User: The target is the amino acid-binding protein of an amino acid ABC transporter.

Target sequence: MMQLYRALPILLSVGLFGCGNSPTQESASTAGTSATENKDSFVSKLPDTAPVIKVATTGTMPPFSFQDDYGNMQGIDIDSIRAIGEEQGFKVEFYKETWQNMFDSVESGSRDLAISGISYKDDRAAKYGLSNSYFFNPSAVMYAKSNLNINGLGDLKGLHVAGMDGTKQVDQVKETGGYSELSTTVTTFLLFEDLVQGKVDAIVQDLPLLQYTAANHPDHKVVIVPYEDENNPSAQQVILMAKGNTKLINQVNEGIAKLKNEGTFKEIEGRWLGGNTSSETSTSETTTKQLS

Starting minibinder: MNLLEVYDELKEILENAKKFNIEELRKYLAIVKEVLRILLELGPEGAIVEDPPDTPPYVVWFTRDTINYLTDVLMEKEVEERKKQ

Co-folded model of the target and the binder:
């Protein structure tokens, strides 16, 4: 324990700061005058007098709700609630919350709604006001080895499978069984690294997270196989509000319906899951199988 | 700067994050954010020009993942500490 964080500060001081930046205050101030590097690119079309909705979100879950390198909120869920607000006449203000406190803050009324990769669940529908689904978020399996042909959780016999600690996908693999080993890790990076280094045969996670990962690291050939369909309620992503807030629930649902008809959520999905938003052709070969 | 050593240190931080107290988490989070800032100043492609082929695009991604995880752990511990008061 003590050696761990002693070693990291020493390494960072010697390696990272040893770039010879002696006149740091002069160089840093001059180089830092670029006007747009730290600025959120979103500009509301609504008047300054429009009501502001307080949005609870985790802000640590790419591609759904996370911060850019400058601390600005971004992701599928951020774009979605902003688009709903622009359509329905409200502005949004984001508040980072832990997963549990996100729910508590809506219940207490300190936040007006929550959006952060929240799946529909019957116990949530009983306790909260849930929107209609705005995003299909099924579980999926990813593999890289060309000798494998995985089409669902039924094809894990004899395989070493990995998932993220505390996720529904790990529980689904445990419930299905048949694997030779199931391991867990704490981040998507470590999960993907174990796969592409051949340490595990397959990984399980949310389809959008796997697609985002593959699209942002195109040097790896992978196959992604969703194993839930539109009839599975846990694959439906919803916005969470107080149960009695009927006005906001109806307003949000009207926004969702209009934006679905306009194709806005598909555009948002493509922005985050299509990979190269501003660059050339990728060298990655990512295959997503249809659920059969 | 040795990017493989940065990778190994980040992995060790992640694996032990839940064992850190609030002050340690704040310290490591600040350090890892500084690592990200330095990596981005070297340029997305320039930072990885002489890196091993297995690590160059991954060190920035890994640093971002580390920040996200440490942020979650820190926030959970801060909430728990407030409830004890």
């Amino acid at each position: 324990m003590m050696q761990l964080y002693r070693a990291l500060p020493i390494l960072l001081s010697v390696g990272l700061f040893g770039c010879g930046n002696s006149p740091t205050q002069e160089s840093a101030s001059t180089a830092g005058t670029s006007a747009t590097e730290n600025k959120d690119s979103f500009v509301s079309k609504l008047p300054d007098t429009a009501p502001v909705i307080k949005v609870a979100t985790t802000g640590t879950m790419p591609p759904f709700s996370f911060q850019d390198d400058y601390g600005n909120m971004q992701g599928i869920d951020i774009d979605s609630i902003r688009a709903i607000g622009e359509e329905q006449g409200f502005k949004v203000e984001f508040y980072k919350e832990t997963w549990q406190n996100m729910f508590d803050s809506v219940e207490s009324g300190s936040r007006d709604l929550a959006i952060s990769g929240i799946s529909y669940k019957d116990d949530r529908a009983a306790k909260y006001g849930l929107s209609n689904s705005y995003f299909f978020n099924p579980s999926a399996v990813m593999y890289a080895k060309s000798n494998l042909n995985i089409n669902g959780l039924g094809d894990l016999k004899g395989l070493h499978v990995a998932g993220m600690d505390g996720t529904k996908q790990v529980d689904q693999v445990k419930e299905t069984g048949g694997y030779s080993e199931l391991s867990t890790t704490v981040t998507t990076f470590l999960l993907f690294e174990d796969l592409v280094q051949g340490k595990v045969d397959a990984i399980v996670q949310d389809l959008p997270l796997l697609q985002y990962t593959a699209a942002n690291h195109p040097d790896h050939k992978v196959v992604i196989v969703p194993y839930e369909d539109e009839n599975n309620p846990s694959a439906q992503q919803v916005i969470l509000m107080a149960k009695g807030n009927t006005k906001l629930i109806n307003q949000v649902n009207e926004g969702i319906a209009k934006l679905k008809n306009e194709g806005t959520f598909k555009e948002i999905e493509g922005r985050w899951l299509g990979g190269n938003t501003s660059s050339e052709t990728s060298t990655s070969e990512t295959t997503t199988k249809q659920l059969s | 700067m040795n990017l493989l050593e940065v990778y190994d240190e980040l992995k060790e931080i992640l694996e032990n994050a839940k064992k850190f107290n609030i002050e340690e988490l704040r310290k490591y989070l600040a350090i890892v954010k500084e690592v990200l800032r330095i990596l981005l100043e070297l340029g997305p492609e320039g930072a990885i020009v002489e890196d091993p082929p297995d690590t160059p695009p991954y060190v920035v991604w890994f640093t971002r993942d580390t920040i996200n995880y440490l942020t979650d752990v820190l926030m959970e511990k801060e909430v728990e500490e407030r409830k004890k008061q």

All structures and binding effects discussed here are computed, not measured. What does D65T do to the binder in the first step?

Advisor: D65T gives a predicted loss, so the starting design remains the incumbent, the best design so far. D65, in binder helix 3, rests against target T187 and F189 and hydrogen-bonds to the backbone of F189. The threonine variant cannot be placed reliably on the target, so there are no new contacts to compare. Aspartate's carboxylate is a good acceptor for a backbone NH, and a neutral, branched threonine may be unable to take over that role.

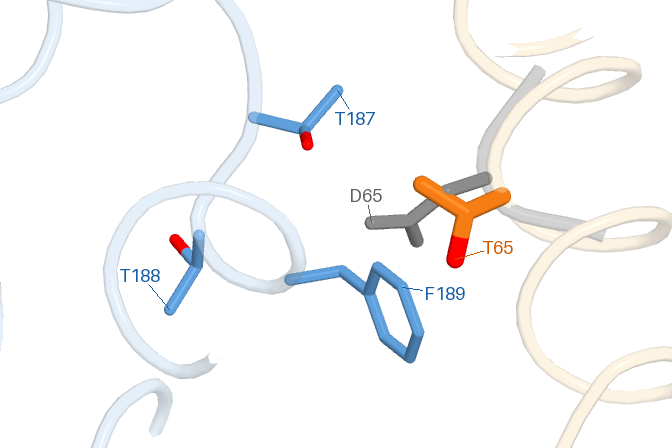
D65T beside target T187, T188 and F189, with the old side chain in gray, the new one in orange and target residues in blue. Each close-up shows one of several predicted models, with close polar atoms joined by dashes; a bond that most other predictions lack is treated as absent in the text.

User: How does P53L compare with the incumbent?

Advisor: P53L brings a predicted gain and is carried forward. The proline, in a binder loop, makes no lasting contact with the target, whereas leucine reaches target Q197. The binder also shifts, and its Y69 loses contact with target T187. Leucine's longer side chain may help by lying along the glutamine's methylene groups, though removing proline also frees the loop backbone, and either effect could contribute.

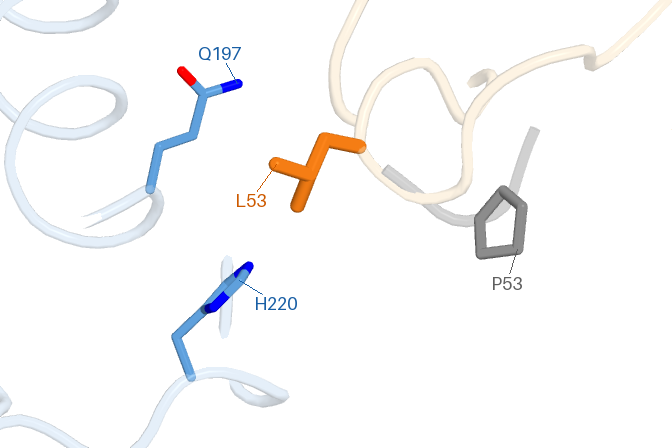
P53L near target Q197 and H220, with the old binder superimposed on the new pose.

User: What about E12M together with M75S?

Advisor: The pair produces a predicted loss and is dropped. In binder helix 1, position 12 trades contact with target L4 for contact with A7. In helix 3, M75 lies against target K96 and E97, while serine finds no stable partner. The binder moves, and its T71 separates from target T60. Serine is plausibly too short to cover the surface that methionine reaches, but this step cannot apportion the loss between the substitutions.

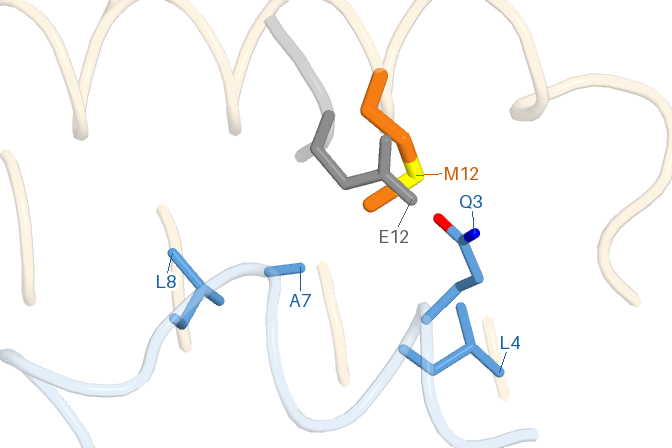
E12M with target Q3, L4, A7 and L8.

User: And if the substitutions are L10F and L36V?

Advisor: A large predicted loss follows, and the incumbent stands. Binder position 10, in helix 1, has no consistent target contact as either leucine or phenylalanine. In helix 2, L36 only grazes target D69, and valine gives up even that. As the pose changes, binder Y7 loses its hydrogen bond to target E193 and binder F62 leaves target L190. New contacts form, from binder Y7 to target L190 and from binder D65 and Y69 to target T187, without making up the difference. The effect may be indirect, with altered side-chain sizes changing how the binder's helices fit together.

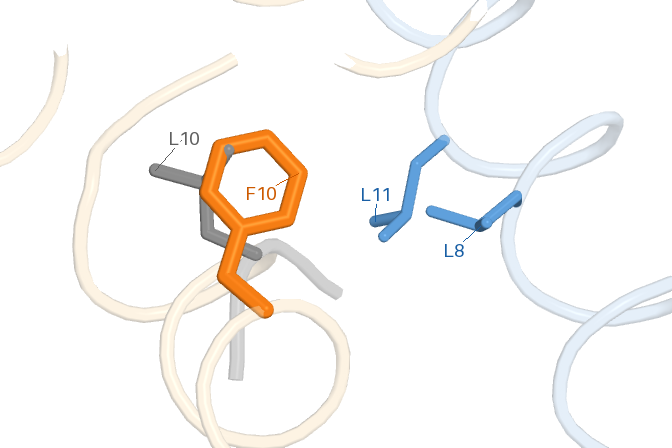
L10F with target L8 and L11.

User: What comes of E5M with E41N?

Advisor: Predicted binding is essentially unchanged, and neither substitution is kept. In binder helix 1, methionine lies against target I10, as E5 does. Position 41, in helix 2, has no regular target partner before or after. Elsewhere, binder Y58 gains packing and a hydrogen bond with target H220, and binder M75 reaches target T98, so added contacts need not mean a better design.

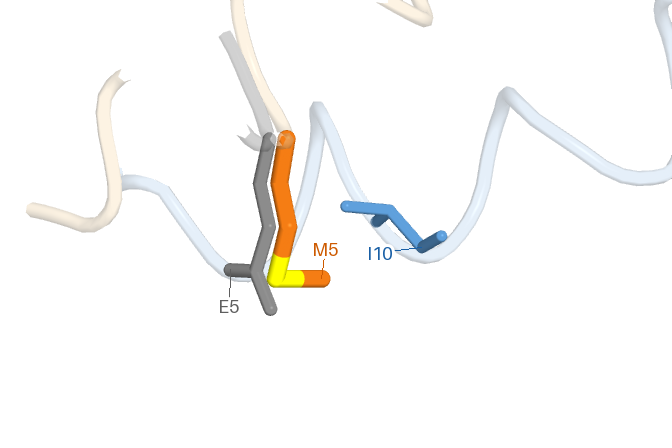
E5M next to target I10.

User: How do D54F and W61F fare together?

Advisor: They give a large predicted gain, and both join P53L in the incumbent. D54, in a binder loop, holds a negative charge close to target E193. Phenylalanine removes that charge and just brushes target E193 and Q197. In helix 3, W61 contacts target T188, F189, T213 and H217; the smaller F61 keeps F189 and H217 and exchanges the others for Y212 and N216.

Elsewhere, binder L10 meets target L11 and binder E34 meets target V14, while binder L14 leaves target T187. Binder D65 moves its hydrogen bond from the backbone of target F189 to T187. Relief of charge repulsion and a better-fitting ring are both reasonable explanations, but neither substitution is tested alone.

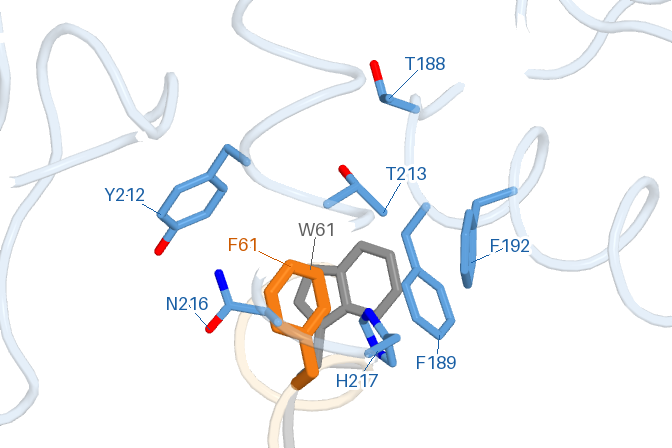
W61F among target residues including F189, Y212, N216 and H217.

User: What happens with F62Y?

Advisor: The result is a large predicted loss, so F62 stays. Either ring at this helix 3 position sits against target F189 and L190. With tyrosine, however, binder K11 loses its salt bridge to target E193, and binder V6 and E9 lose contact with target I10 and P9, respectively, although binder L14 gains target L190. The added hydroxyl may be costly to bury against nonpolar side chains, and making room for it may disturb helix 1.

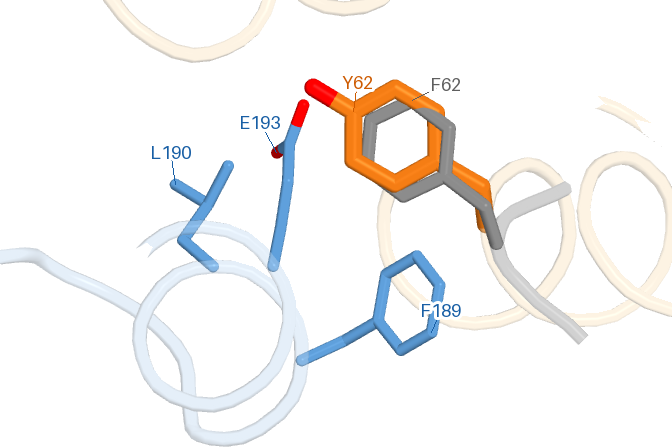
F62Y with target F189, L190 and E193.

User: What is the effect of Y28V plus I31E?

Advisor: This step ends in a predicted loss, leaving the incumbent in place. Both positions are in binder helix 2. Y28 leans on target L8, while valine makes no dependable contact. I31 nestles against target L11 and G15, while glutamate only skims target L8 and L12. The binder resettles: its K11 and L14 gain contacts in the target's T187 and L190 patch, but its E5 and V6 leave target I10 and its E9 leaves target L8. This greasy stretch of the target probably suits neither a shorter side chain nor a new charge, though their separate costs are unknown.

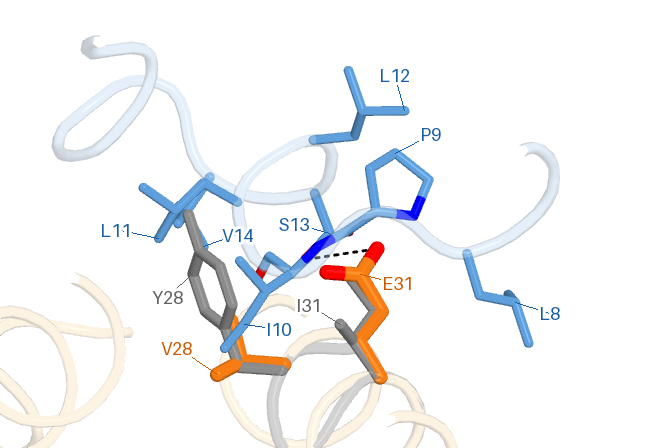
I31E and Y28V along target L8 through V14, with the old binder superimposed on the new pose.

User: Where does E9K leave the design?

Advisor: About level in predicted binding, so the incumbent keeps E9. This helix 1 glutamate lies along target L8, P9, I10 and L11 and hydrogen-bonds to the backbone of I10 and L11. Lysine makes only glancing contact with target L11. The pose shifts too, taking binder E5 and V6 off target I10 and binder L10 off target L11. Lysine cannot accept hydrogen bonds as glutamate does, but the contacts do not explain why giving up so much costs so little.

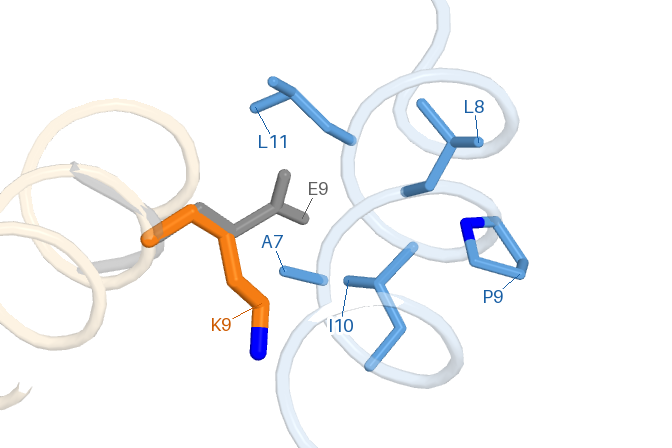
E9K beside target A7, L8, P9, I10 and L11.

User: What does F61M do?

Advisor: F61M causes a large predicted loss and is not kept. Methionine at this helix 3 position still touches target F189 and N216 but lacks phenylalanine's contacts with Y212 and H217. New contacts from binder K11 to target L190 and from binder L14 to target T187 do not compensate. The lost partners are both aromatic, which suggests that a flat, rigid ring suits this site better than a flexible chain.

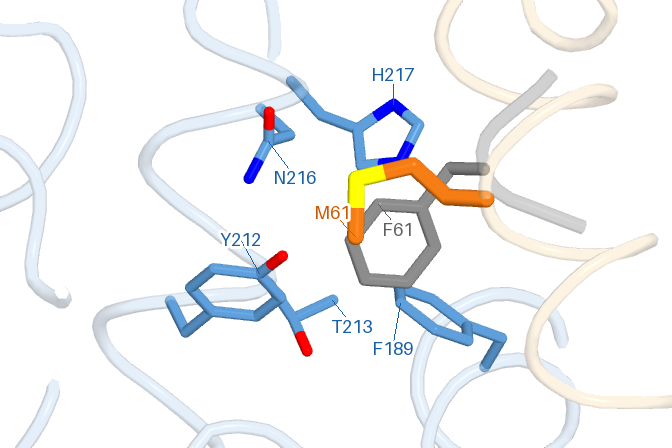
F61M with target F189, Y212, T213, N216 and H217.

User: And M75I?

Advisor: It shows a large predicted loss, and M75 is retained. From binder helix 3, methionine spans target K96, E97 and T98, whereas isoleucine touches only T98. Both residues are hydrophobic, so shape is the likely difference. A long, unbranched chain can lie along the carbon portions of lysine and glutamate, while isoleucine holds its bulk near the backbone.

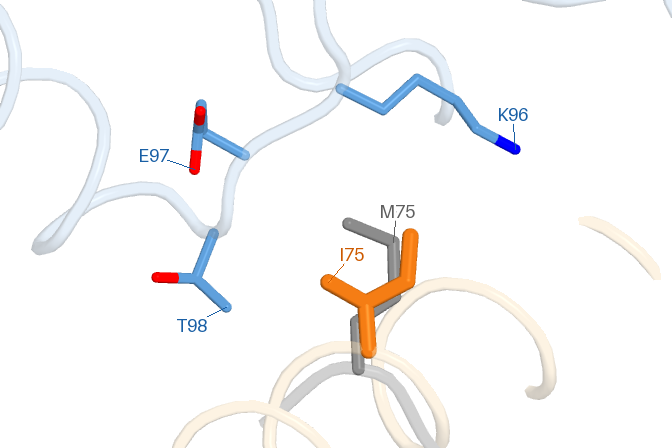
M75I facing target K96, E97 and T98.

User: How about M75T?

Advisor: Here too there is a large predicted loss, with no change of incumbent. Threonine keeps the contact with target T98 and gives up K96 and E97. Polar threonine and nonpolar isoleucine lose the same partners, which supports the inference that reach matters at binder position 75. The earlier serine variant fits this reading, although it carries a second substitution.

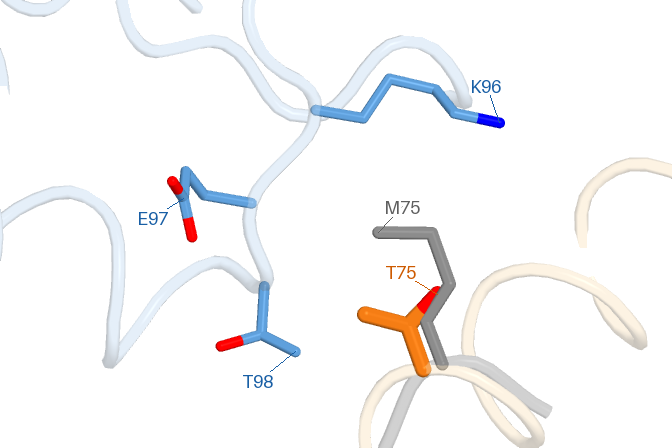
M75T facing target K96, E97 and T98.

User: What is the outcome of Y7H?

Advisor: Y7H yields a predicted gain and enters the incumbent. In binder helix 1, histidine touches and hydrogen-bonds to target E193, just as tyrosine does. The differences appear farther along the helix, where binder K11 now meets target L190 and binder L14 meets target T187 and L190. The smaller ring may let the helix settle closer while preserving the hydrogen bond. The same added contacts accompany the loss with Y28V and I31E, however, so they do not guarantee a gain.

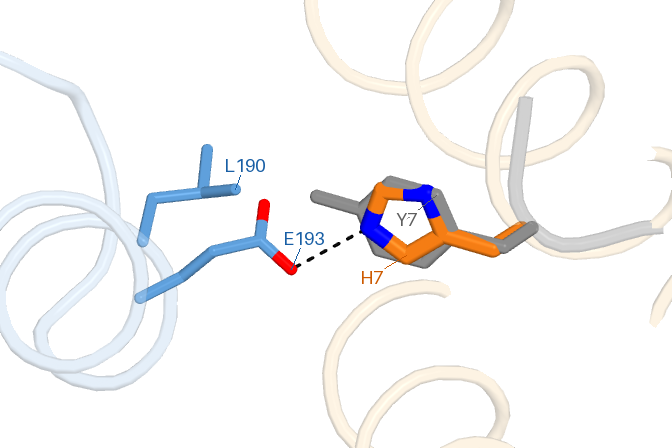
Y7H with target L190 and E193.

User: How does F61I compare with this incumbent?

Advisor: It comes out as a predicted loss, so F61 remains. Like methionine, isoleucine holds on to target F189 and N216 but misses Y212 and H217. Binder L53 picks up target H217 through packing and a backbone hydrogen bond, while binder K11 loses its salt bridge to target E193 and binder V79 leaves target N101. Hydrophobicity alone again seems a poor replacement for the ring.

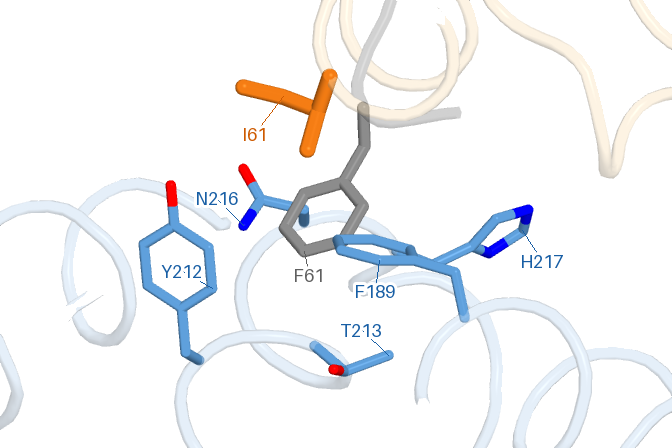
F61I with target F189, Y212, T213, N216 and H217.

User: What about combining E34F and F61R?

Advisor: That combination gives a large predicted loss, and neither substitution is adopted. In binder helix 2, E34 rests on target V14 and G18, while phenylalanine merely grazes target L16. In helix 3, arginine keeps contact with target F189 and N216 and hydrogen-bonds to H217 and the N216 backbone, but the packing against Y212 and H217 is gone. The binder shifts, bringing its F54 against target E193 and drawing its V6 from target I10 and its E9 from target L8 and P9. The result is consistent with a preference for phenylalanine at position 61, though E34F may share the responsibility.

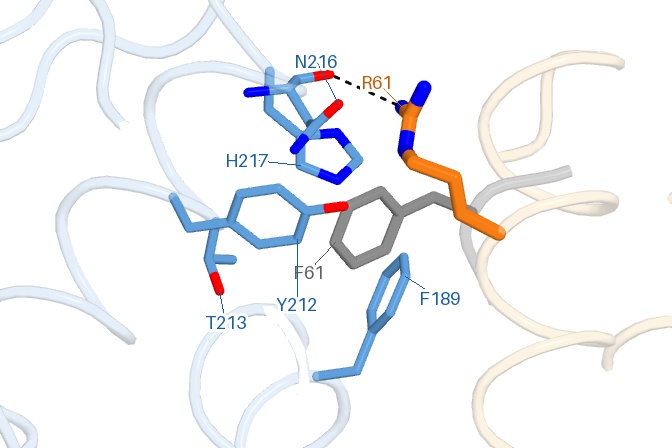
F61R with target F189, Y212, T213, N216 and H217.

User: Which design ranks best overall?

Advisor: The one carrying Y7H, P53L, D54F and W61F. It shows a large predicted gain over the start, and its interface is modelled with confidence.

Its sequence is: MNLLEVHDELKEILENAKKFNIEELRKYLAIVKEVLRILLELGPEGAIVEDPLFTPPYVVFFTRDTINYLTDVLMEKEVEERKKQ

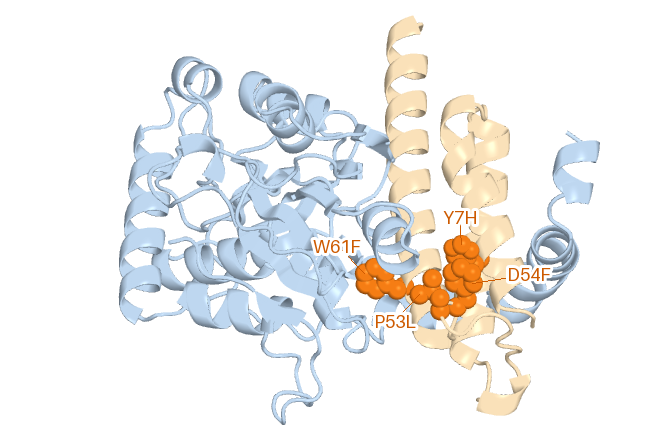
The whole final complex, with the target in pale blue, the binder in pale orange and the side chains that differ from the start as orange spheres.

User: What does this target want from a binder?

Advisor: The predictions are most specific about binder helix 3. They favor phenylalanine at 61, against target F189, Y212, N216 and H217, and phenylalanine at 62, against target F189 and L190. They also favor aspartate over threonine at 65, hydrogen-bonding near target T187, and a long, unbranched methionine at 75, across target K96 to T98.

In helix 1, histidine is preferred to tyrosine at 7 as a partner for target E193, whereas position 9 tolerates a charge reversal. In the loop, leucine at 53 is favored, lying against target V196 and Q197. Evidence from paired substitutions is less certain, but it points to an uncharged residue at binder position 54, to bulky Y28 and nonpolar I31 facing the target's hydrophobic N-terminal stretch, and to keeping binder L10 and L36.

The predictions argue against nonaromatic side chains at 61, an added hydroxyl at 62 and short or beta-branched residues at 75. More tentatively, they disfavor negative charge at binder positions 31 and 54.